User: How does this starting antibody Fv sit on its target, a bacterial L-rhamnose mutarotase?

Target: MLRKAFVMSVFPDSHDEYQRRHNPIWPELAEVLKNHGAHHYSIFLDKQRNLLFGYVEVESEARWEAIAQTDVCQRWWKHMGDVMPSNPDNSPISDALDPVFYLD

Starting design: VH: QVQLVQSGAEVKKPGSSVKVSCKASGGTSSKYIISWVRQAPGQGLEYLGWILVYHGFAKYNEKFKGRVTITADKSTSTAYMELSSLRSEDTAVYYCARAPSYNSDDDDESYYWGQGTMVTVSS VL: DVVMTQSPLSLPVTLGQPASISCRSSQSVVGSDGISYLYWFQQRPGQSPRRLIYKVSNRDSGVPDRFSGSGSGTDFTLKISRVEAEDVGVYYCMQQRSSPATFGQGTKLEIK

The predicted pose of the binder on its target:
Amino acid sequence: MLRKAFVMSVFPDSHDEYQRRHNPIWPELAEVLKNHGAHHYSIFLDKQRNLLFGYVEVESEARWEAIAQTDVCQRWWKHMGDVMPSNPDNSPISDALDPVFYLD
Amino acid sequence: QVQLVQSGAEVKKPGSSVKVSCKASGGTSSKYIISWVRQAPGQGLEYLGWILVYHGFAKYNEKFKGRVTITADKSTSTAYMELSSLRSEDTAVYYCARAPSYNSDDDDESYYWGQGTMVTVSS
Amino acid sequence: DVVMTQSPLSLPVTLGQPASISCRSSQSVVGSDGISYLYWFQQRPGQSPRRLIYKVSNRDSGVPDRFSGSGSGTDFTLKISRVEAEDVGVYYCMQQRSSPATFGQGTKLEIK
């Protein structure tokens, strides 16, 4: 499996709402993530810096990228637009992180 | 009708900083972006960055790597662009431009541009 | 950064004749929603820029229908079916798919 990490932002007044919307995420979204081979998906909040650190393990890059084209993911991104900065296509503004250490 | 009014022209020495203001008036949405774009004499348009005025979230063109800071005061509907460590190559007209926020029903309305602010960097 | 390349950079045109401006991006400007985030701006002499076309082919309010945009993927075109004297100026394409937004070098349209 491929390990992916990334950083996003959340608005300062939206920390609780972000957490509420992910507990739980939409059942249909959870199903799409699992069916596209996403595993061990975690998001951590740095409240002081308004940063969200995502980690996920994926079976293939192509299947991971295909999630973005699904109707449910596009609806989810639009739903999240009032709590976090996003690109014009509603995807979260996100920067990939480089792996620097792994211990099995 | 949205109107953007920028601060006046400035003459600066190399190594100093400039801060340009952009005051927005009119319009119906409090959630919009202000973009900053510059144009050197006889040259094309170059993007500096943008800010979500209501939230204060800003994103920058990495080319300027820590020299540009974009801020906003939502209570006065004013955005600011500060460029530091000025060089002669930074001589340009600096524009602000407003676009509607992504989730607005009016999100494909025209861009609104400020009148431009000439910044001249010379010794 | 996404490099936007315009052609030609100088475009002399006889009044009433068509004009065509090409814009090529160094990578796809297609969002995950299938929309191309490609825009055209006009800057008349001595004025601030004005948006003409958004998302490839949609004219802004007040833009004459002699302006049209087309293209897909990485290759885009702005056409003016019949050039008028008021069309003199510099035309820029811009992408907003990837941060930062980037402009082409500009195409100066002149009446010959």
């Amino acid at each position: 499996m491929l390990r992916k990490a990334f950083v996003m932002s959340v608005f300062p007044d939206s920390h609780d709402e972000y957490q509420r919307r992910h507990n739980p995420i939409w059942p249909e979204l959870a199903e799409v993530l699992k069916n596209h081979g996403a595993h061990h998906y975690s998001i951590f909040l740095d409240k002081q810096r308004n940063l969200l650190f995502g980690y996920v393990e994926v079976e293939s890059e192509a299947r991971w990228e295909a999630i973005a084209q699904t109707d449910v993911c596009q609806r989810w991104w639009k739903h999240m637009g009032d709590v976090m900065p996003s690109n014009p296509d509603n995807s979260p503004i996100s920067d990939a992180l480089d792996p620097v250490f792994y211990l099995d | 009708q949205v109107q953007l009014v920028q601060s006046g022209a400035e003459v600066k020495k190399p190594g100093s900083s400039v801060k340009v203001s952009c005051k927005a008036s009119g319009g119906t949405s409090s959630k919009y972006i202000i973009s900053w774009v510059r144009q050197a004499p006889g040259q094309g348009l170059e993007y500096l960055g943008w800010i979500l005025v209501y939230h204060g979230f800003a994103k920058y063109n990495e080319k300027f790597k820590g020299r540009v800071t974009i801020t906003a005061d939502k209570s006065t509907s004013t955005a600011y662009m500060e460029l530091s460590s000025l060089r002669s190559e930074d001589t340009a007209v600096y524009y602000c431009a407003r676009a509607p926020s992504y989730n607005s029903d009016d999100d494909d309305e025209s861009y609104y541009w400020g009148q431009g602010t000439m910044v001249t960097v010379s010794s | 950064d996404v490099v936007m390349t315009q052609s030609p950079l100088s475009l002399p045109v006889t009044l009433g004749q068509p004009a065509s401006i090409s814009c090529r991006s160094s990578q796809s400007v297609v969002g995950s929603d299938g929309i191309s985030y490609l825009y055209w701006f006009q800057q008349r002499p001595g004025q601030s820029p004005r948006r003409l076309i958004y998302k490839v082919s949609n004219r802004d309010s007040g833009v004459p229908d002699r302006f049209s945009g087309s293209g897909s993927g990485t290759d885009f075109t702005l056409k003016i079916s019949r050039v008028e004297a008021e069309d003199v100026g510099v035309y820029y394409c811009m992408q907003q798919r990837s941060s930062p937004a980037t402009f082409g070098q500009g195409t100066k349209l002149e009446i010959k």

Model: It sits mainly on target loops. In the heavy chain (HC), CDR-H2 places Trp50 against target Ile93, Leu52 and His55 against target Phe11, and Phe57 against target Ser9 and Pro85. HC Lys59 forms a salt bridge with target Asp95. HC Tyr102 and light chain (LC) Tyr37 meet target Pro88, while LC Ser32, Asp33 and Tyr37 gather around target Asp89.

Numbering runs sequentially along each chain. All structures and changes in binding here are computed predictions, not measurements.

User: What happens with HC Trp50Ile, His55Phe and Phe57Ile?

Model: This variant ranks far worse. It has no reliable pose, though losing the broad rings against target Ile93 and Pro85 may be costly.

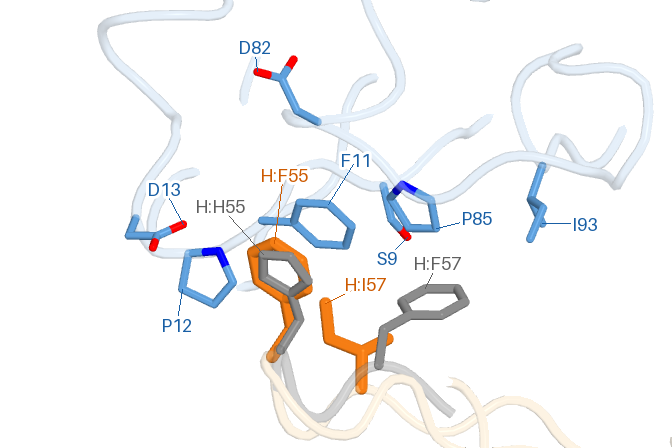
HC His55Phe and Phe57Ile overlaid on the earlier pose near target Phe11 and Pro85, with old side chains gray, new ones orange and target residues blue. Throughout, dashed lines are the polar contacts of just the one model drawn; only those that persist from model to model count as bonds in the text.

User: And HC His55Ile and Tyr102Ser with LC Gly31His?

Model: It ranks far worse than the start. Its placement is uncertain, but serine probably cannot replace the CDR-H3 ring covering target Pro88.

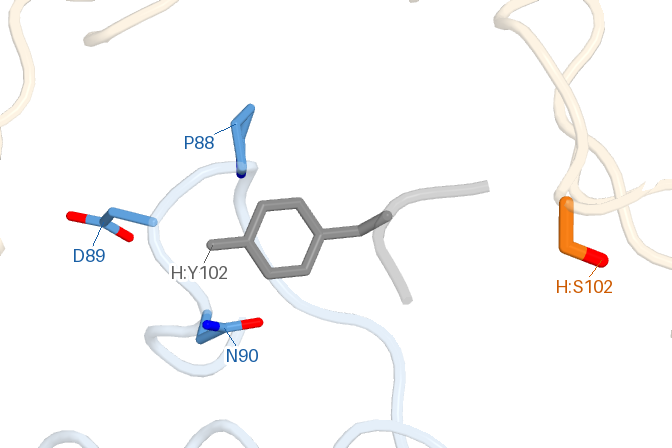
HC Tyr102Ser on the earlier pose, near target Pro88.

User: What about HC Tyr102Trp with LC Ser32Tyr?

Model: The pair ranks far better and becomes the incumbent, the design to build on and compare against. In CDR-L1, tyrosine gives up serine's side-chain hydrogen bond to target Asp89, keeps the backbone bonds, and extends packing from target Ala68 to Trp77, Asp89 and Ser91. HC Trp102 still covers target Pro88, adding contact with Asn87 and a bond to the Ser86 backbone. Both larger rings plausibly bury more surface, though their contributions cannot be separated.

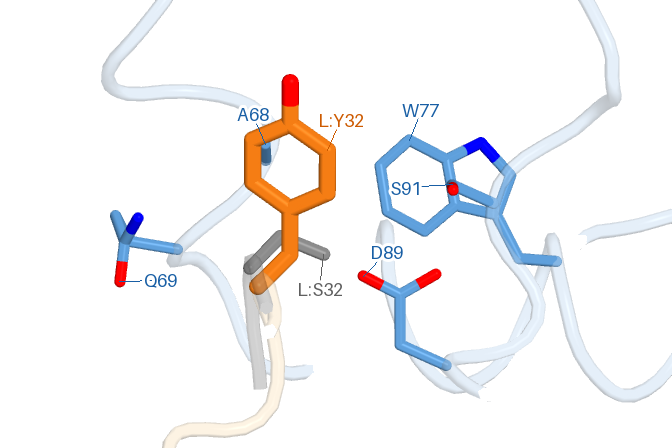
LC Ser32Tyr near target Ala68, Trp77 and Ser91.

User: How about HC Trp102Leu with LC Tyr32Thr and Tyr37Lys?

Model: That ranks far worse. No dependable pose emerges, and the rings that lay against target Trp77, Pro88 and Asp89 are gone together.

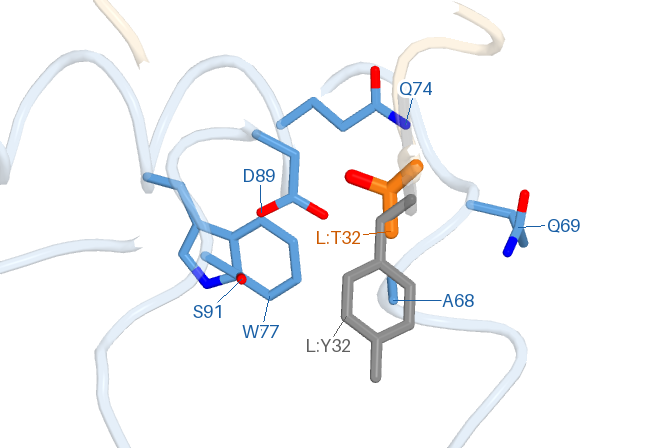
LC Tyr32Thr on the earlier pose, near target Trp77.

User: And LC Asp33Ser with Gln96Leu?

Model: The variant ranks far worse. Serine removes a negative charge beside target Asp89, and the CDR-L3 leucine gains packing against target Pro88. However, hydrogen bonds from HC Asn103, LC Tyr32 and LC Tyr37 to that target loop disappear, which may outweigh both changes.

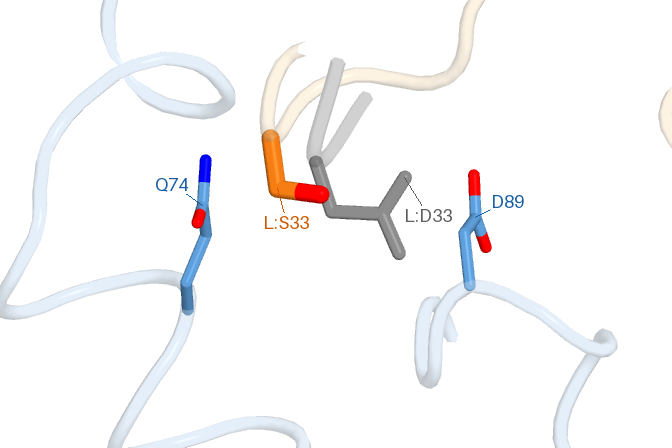
LC Asp33Ser near target Gln74 and Asp89.

User: What if LC Asp33Ser accompanies HC Phe57Asn?

Model: This also ranks far worse. The pose is unresolved, but small, polar asparagine seems a poor substitute for a ring against target Pro85 and Ile93.

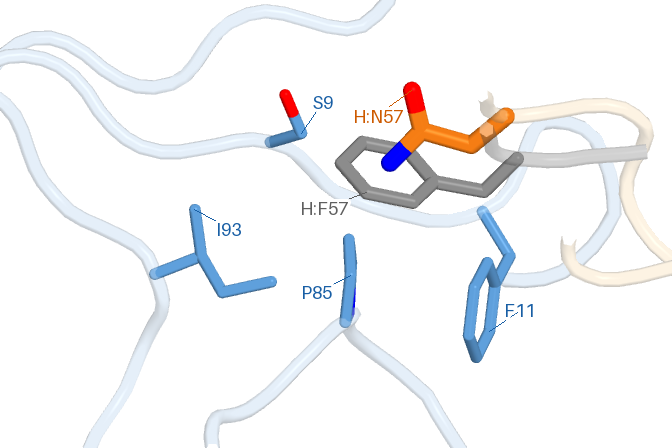
HC Phe57Asn on the earlier pose, near target Pro85 and Ile93.

User: What do HC Phe57Tyr and Tyr111Leu do?

Model: They rank better, and both carry forward. HC Tyr57 keeps a ring against target Pro85 and Ile93 but loses Ser9. HC position 111, in CDR-H3, makes no lasting target contact before or after. HC Asn103 trades bonds to target Ser86 and Asn90 for a backbone bond to Lys78. These contacts do not clearly explain the gain.

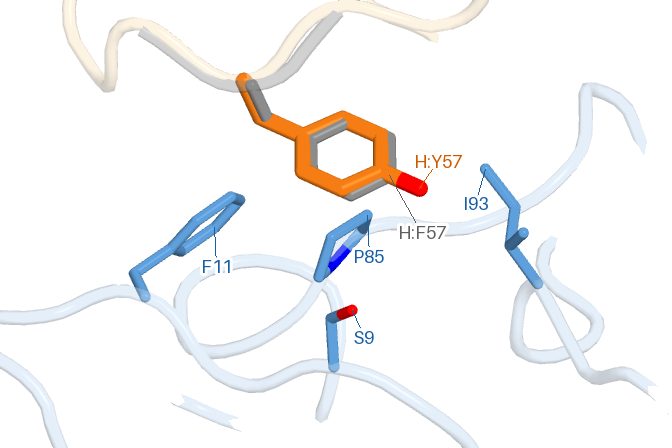
HC Phe57Tyr near target Ser9, Pro85 and Ile93.

User: And HC Trp102Tyr and Asp107Glu with LC Tyr32Ser?

Model: Against the new incumbent, this ranks far worse. HC Tyr102 still meets target Asn87 and Pro88, and HC position 107 has no stable contact either way. LC Ser32 regains its bond to target Asp89 but no longer reaches Trp77 or Ser91, suggesting that the packing matters more than that bond.

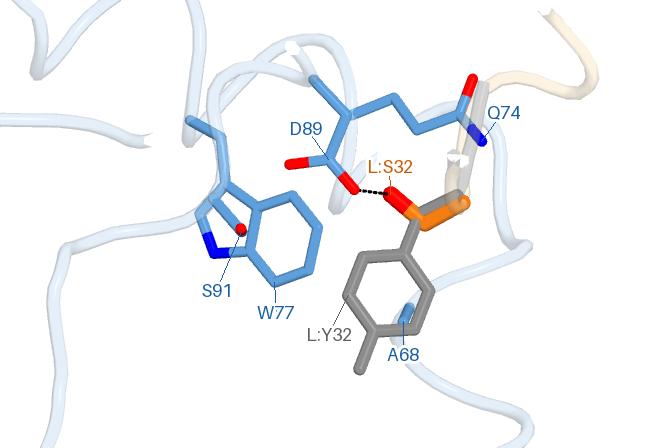
LC Tyr32Ser near target Trp77, Asp89 and Ser91.

User: How do LC Asp33Asn, Ser98Lys and Pro100Leu fare?

Model: Together they rank better and join the incumbent. Asparagine removes the like charge beside target Asp89. In CDR-L3, Lys98 now rests against target Asn87, LC Ser99 gains a backbone bond to that residue, and LC Arg97 forms a salt bridge with target Asp89. LC Leu100, like the proline, makes no consistent contact. Better charge matching may help, but the LC Asp33Ser variants show that removing the acid does not guarantee a gain.

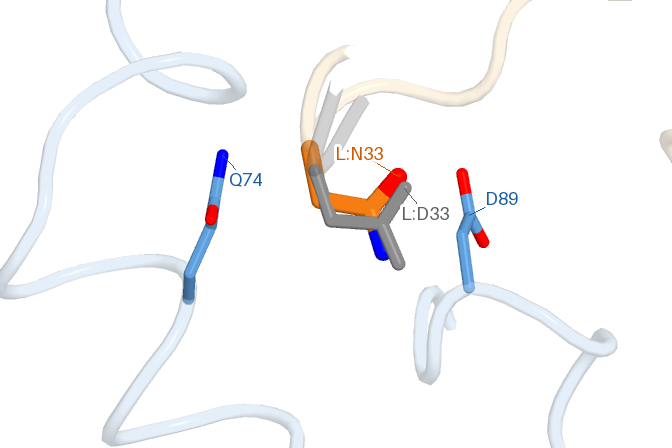
LC Asp33Asn near target Gln74 and Asp89.

User: What about HC Tyr57Lys with LC Tyr32Ser?

Model: It ranks far worse. Lysine exchanges packing against target Pro85 for a salt bridge with Asp95, while serine again loses target Trp77 and Ser91. The LC Arg97 bridge also breaks. The new charge pair apparently cannot repay these losses.

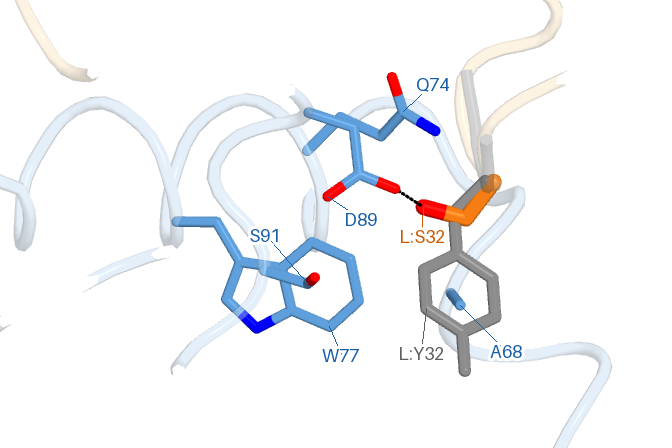
LC Tyr32Ser near target Ala68, Trp77 and Ser91.

User: And HC Trp50Arg, His55Asp and Asn103Leu?

Model: These rank far worse. Arginine only grazes target Ile93, aspartate stays against target Phe11, and leucine meets target Asp82 without the backbone bond to Lys78. HC Trp102 leaves target Asn87 and Pro88 for Phe11, and HC Asp105 loses its salt bridge to target Lys78, suggesting a displaced CDR-H3.

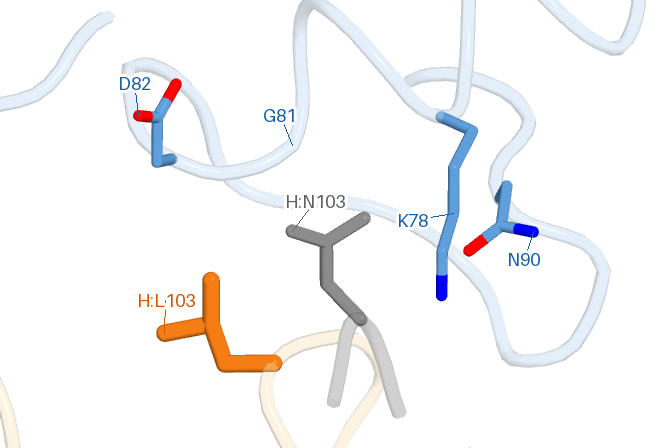
HC Asn103Leu near target Lys78, Gly81 and Asp82.

User: What comes of LC Tyr32Met, Tyr37Val and Ser99Gly?

Model: The result ranks far worse. Methionine keeps target Ala68 and Trp77 but loses Ser91. Valine lacks the hydroxyl that bonded to the target Pro88 backbone, and glycine loses contact with target Asn87 and Ile93. The light chain's predicted grip on this loop appears to loosen.

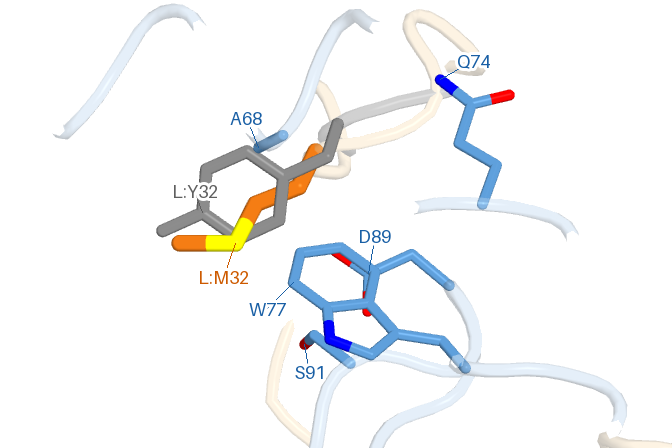
LC Tyr32Met near target Ala68 and Trp77.

User: How about HC Lys59Met, Trp102Val and Asn103Gln?

Model: This one ranks worse. Methionine preserves the contact lysine makes with target Ile93, while the smaller valine keeps target Pro88 but loses Asn87. Glutamine bonds to the target Gly81 backbone, and the bond to Lys78 goes. The LC Arg97 bridge is lost too, so the cost may be shared.

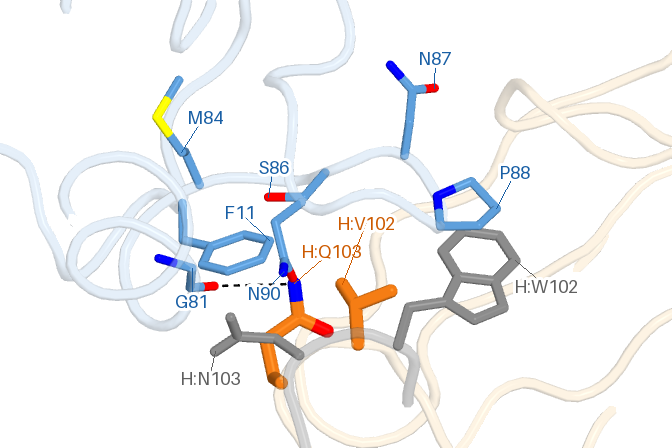
HC Asn103Gln and Trp102Val near target Gly81, Asn87 and Pro88.

User: And HC Asp105Asn with LC Tyr32Ile and Asn33Phe?

Model: The combination ranks far worse. Without a trustworthy pose the cause is unclear, but it removes both the charge paired with target Lys78 and the ring against target Trp77.

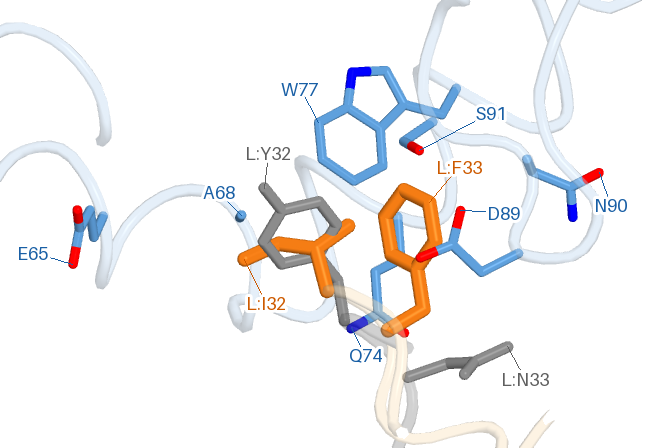
LC Tyr32Ile and Asn33Phe on the earlier pose, near target Gln74, Trp77 and Asp89.

User: What about HC His55Ile and Tyr57Ser with LC Asn33Gln?

Model: It ranks far worse. Isoleucine reaches target Pro12 as well as Phe11, and glutamine settles against target Gln74, but serine loses target Pro85. HC Trp102, HC Asn103 and LC Tyr32 also shed contacts, so the binder seems to shift at the expense of its central interactions.

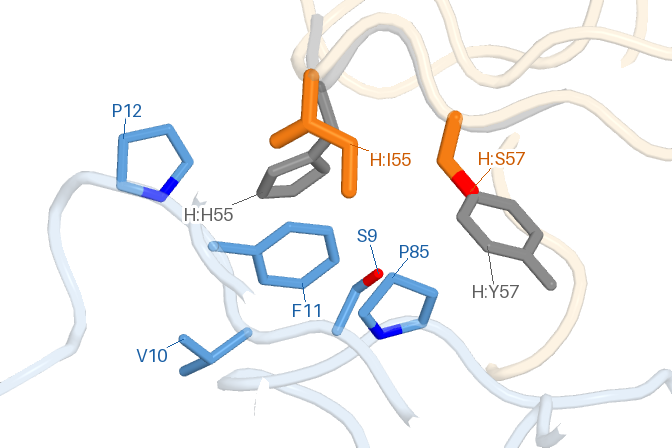
HC His55Ile and Tyr57Ser near target Phe11, Pro12 and Pro85, with the old binder overlaid on the new pose.

User: And HC His55Met with Tyr57Phe?

Model: The pair ranks worse. Methionine keeps histidine's contact with target Phe11, and phenylalanine touches target Ser9 and Phe11 as well as Pro85. Both lose polar groups, but the contacts do not explain the decline.

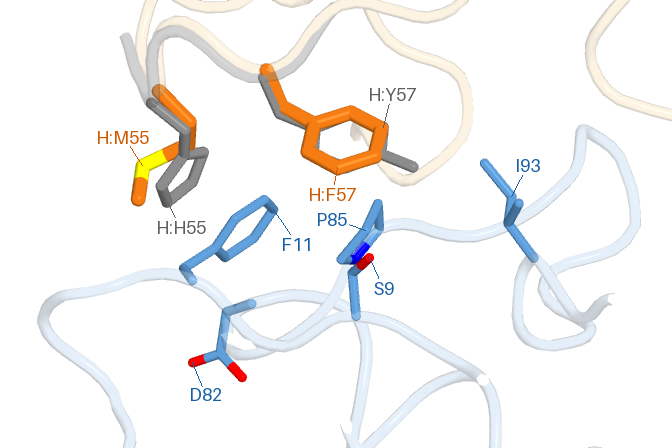
HC Tyr57Phe and His55Met near target Ser9, Phe11 and Pro85.

User: Which design ranks best overall?

Model: The incumbent carrying HC Phe57Tyr, Tyr102Trp and Tyr111Leu with LC Ser32Tyr, Asp33Asn, Ser98Lys and Pro100Leu. It ranks far better than the start, and its interface is predicted with confidence.

Its sequence: VH: QVQLVQSGAEVKKPGSSVKVSCKASGGTSSKYIISWVRQAPGQGLEYLGWILVYHGYAKYNEKFKGRVTITADKSTSTAYMELSSLRSEDTAVYYCARAPSWNSDDDDESLYWGQGTMVTVSS VL: DVVMTQSPLSLPVTLGQPASISCRSSQSVVGYNGISYLYWFQQRPGQSPRRLIYKVSNRDSGVPDRFSGSGSGTDFTLKISRVEAEDVGVYYCMQQRKSLATFGQGTKLEIK

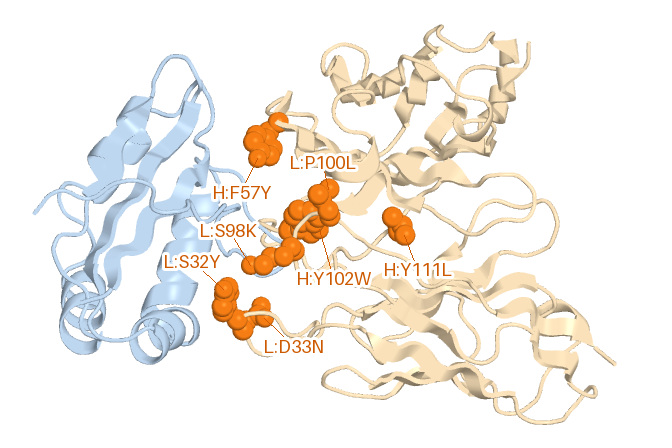
The whole final complex, with the target pale blue, the binder pale orange and side chains that differ from the start as orange spheres.

User: What does this target want from a binder?

Model: The predictions favor aromatic side chains spread across the site: LC Tyr32 against target Ala68, Trp77 and Ser91, HC Trp102 and LC Tyr37 around target Pro88, HC Tyr57 on target Pro85, and HC Trp50 on target Ile93. HC Leu52 and His55 cover target Phe11.

Around that packing they favor matched charges and backbone hydrogen bonds. Target Asp89 suits positive LC Arg97 with neutral LC Asn33 nearby, target Lys78 pairs with HC Asp105 and the CDR-H3 backbone, and target Asn87 meets LC Lys98 and Ser99.

They disfavor replacing those rings with small, aliphatic or charged side chains, even when a new contact appears. Because every variant combines mutations, this pattern is better supported than the value of any single substitution.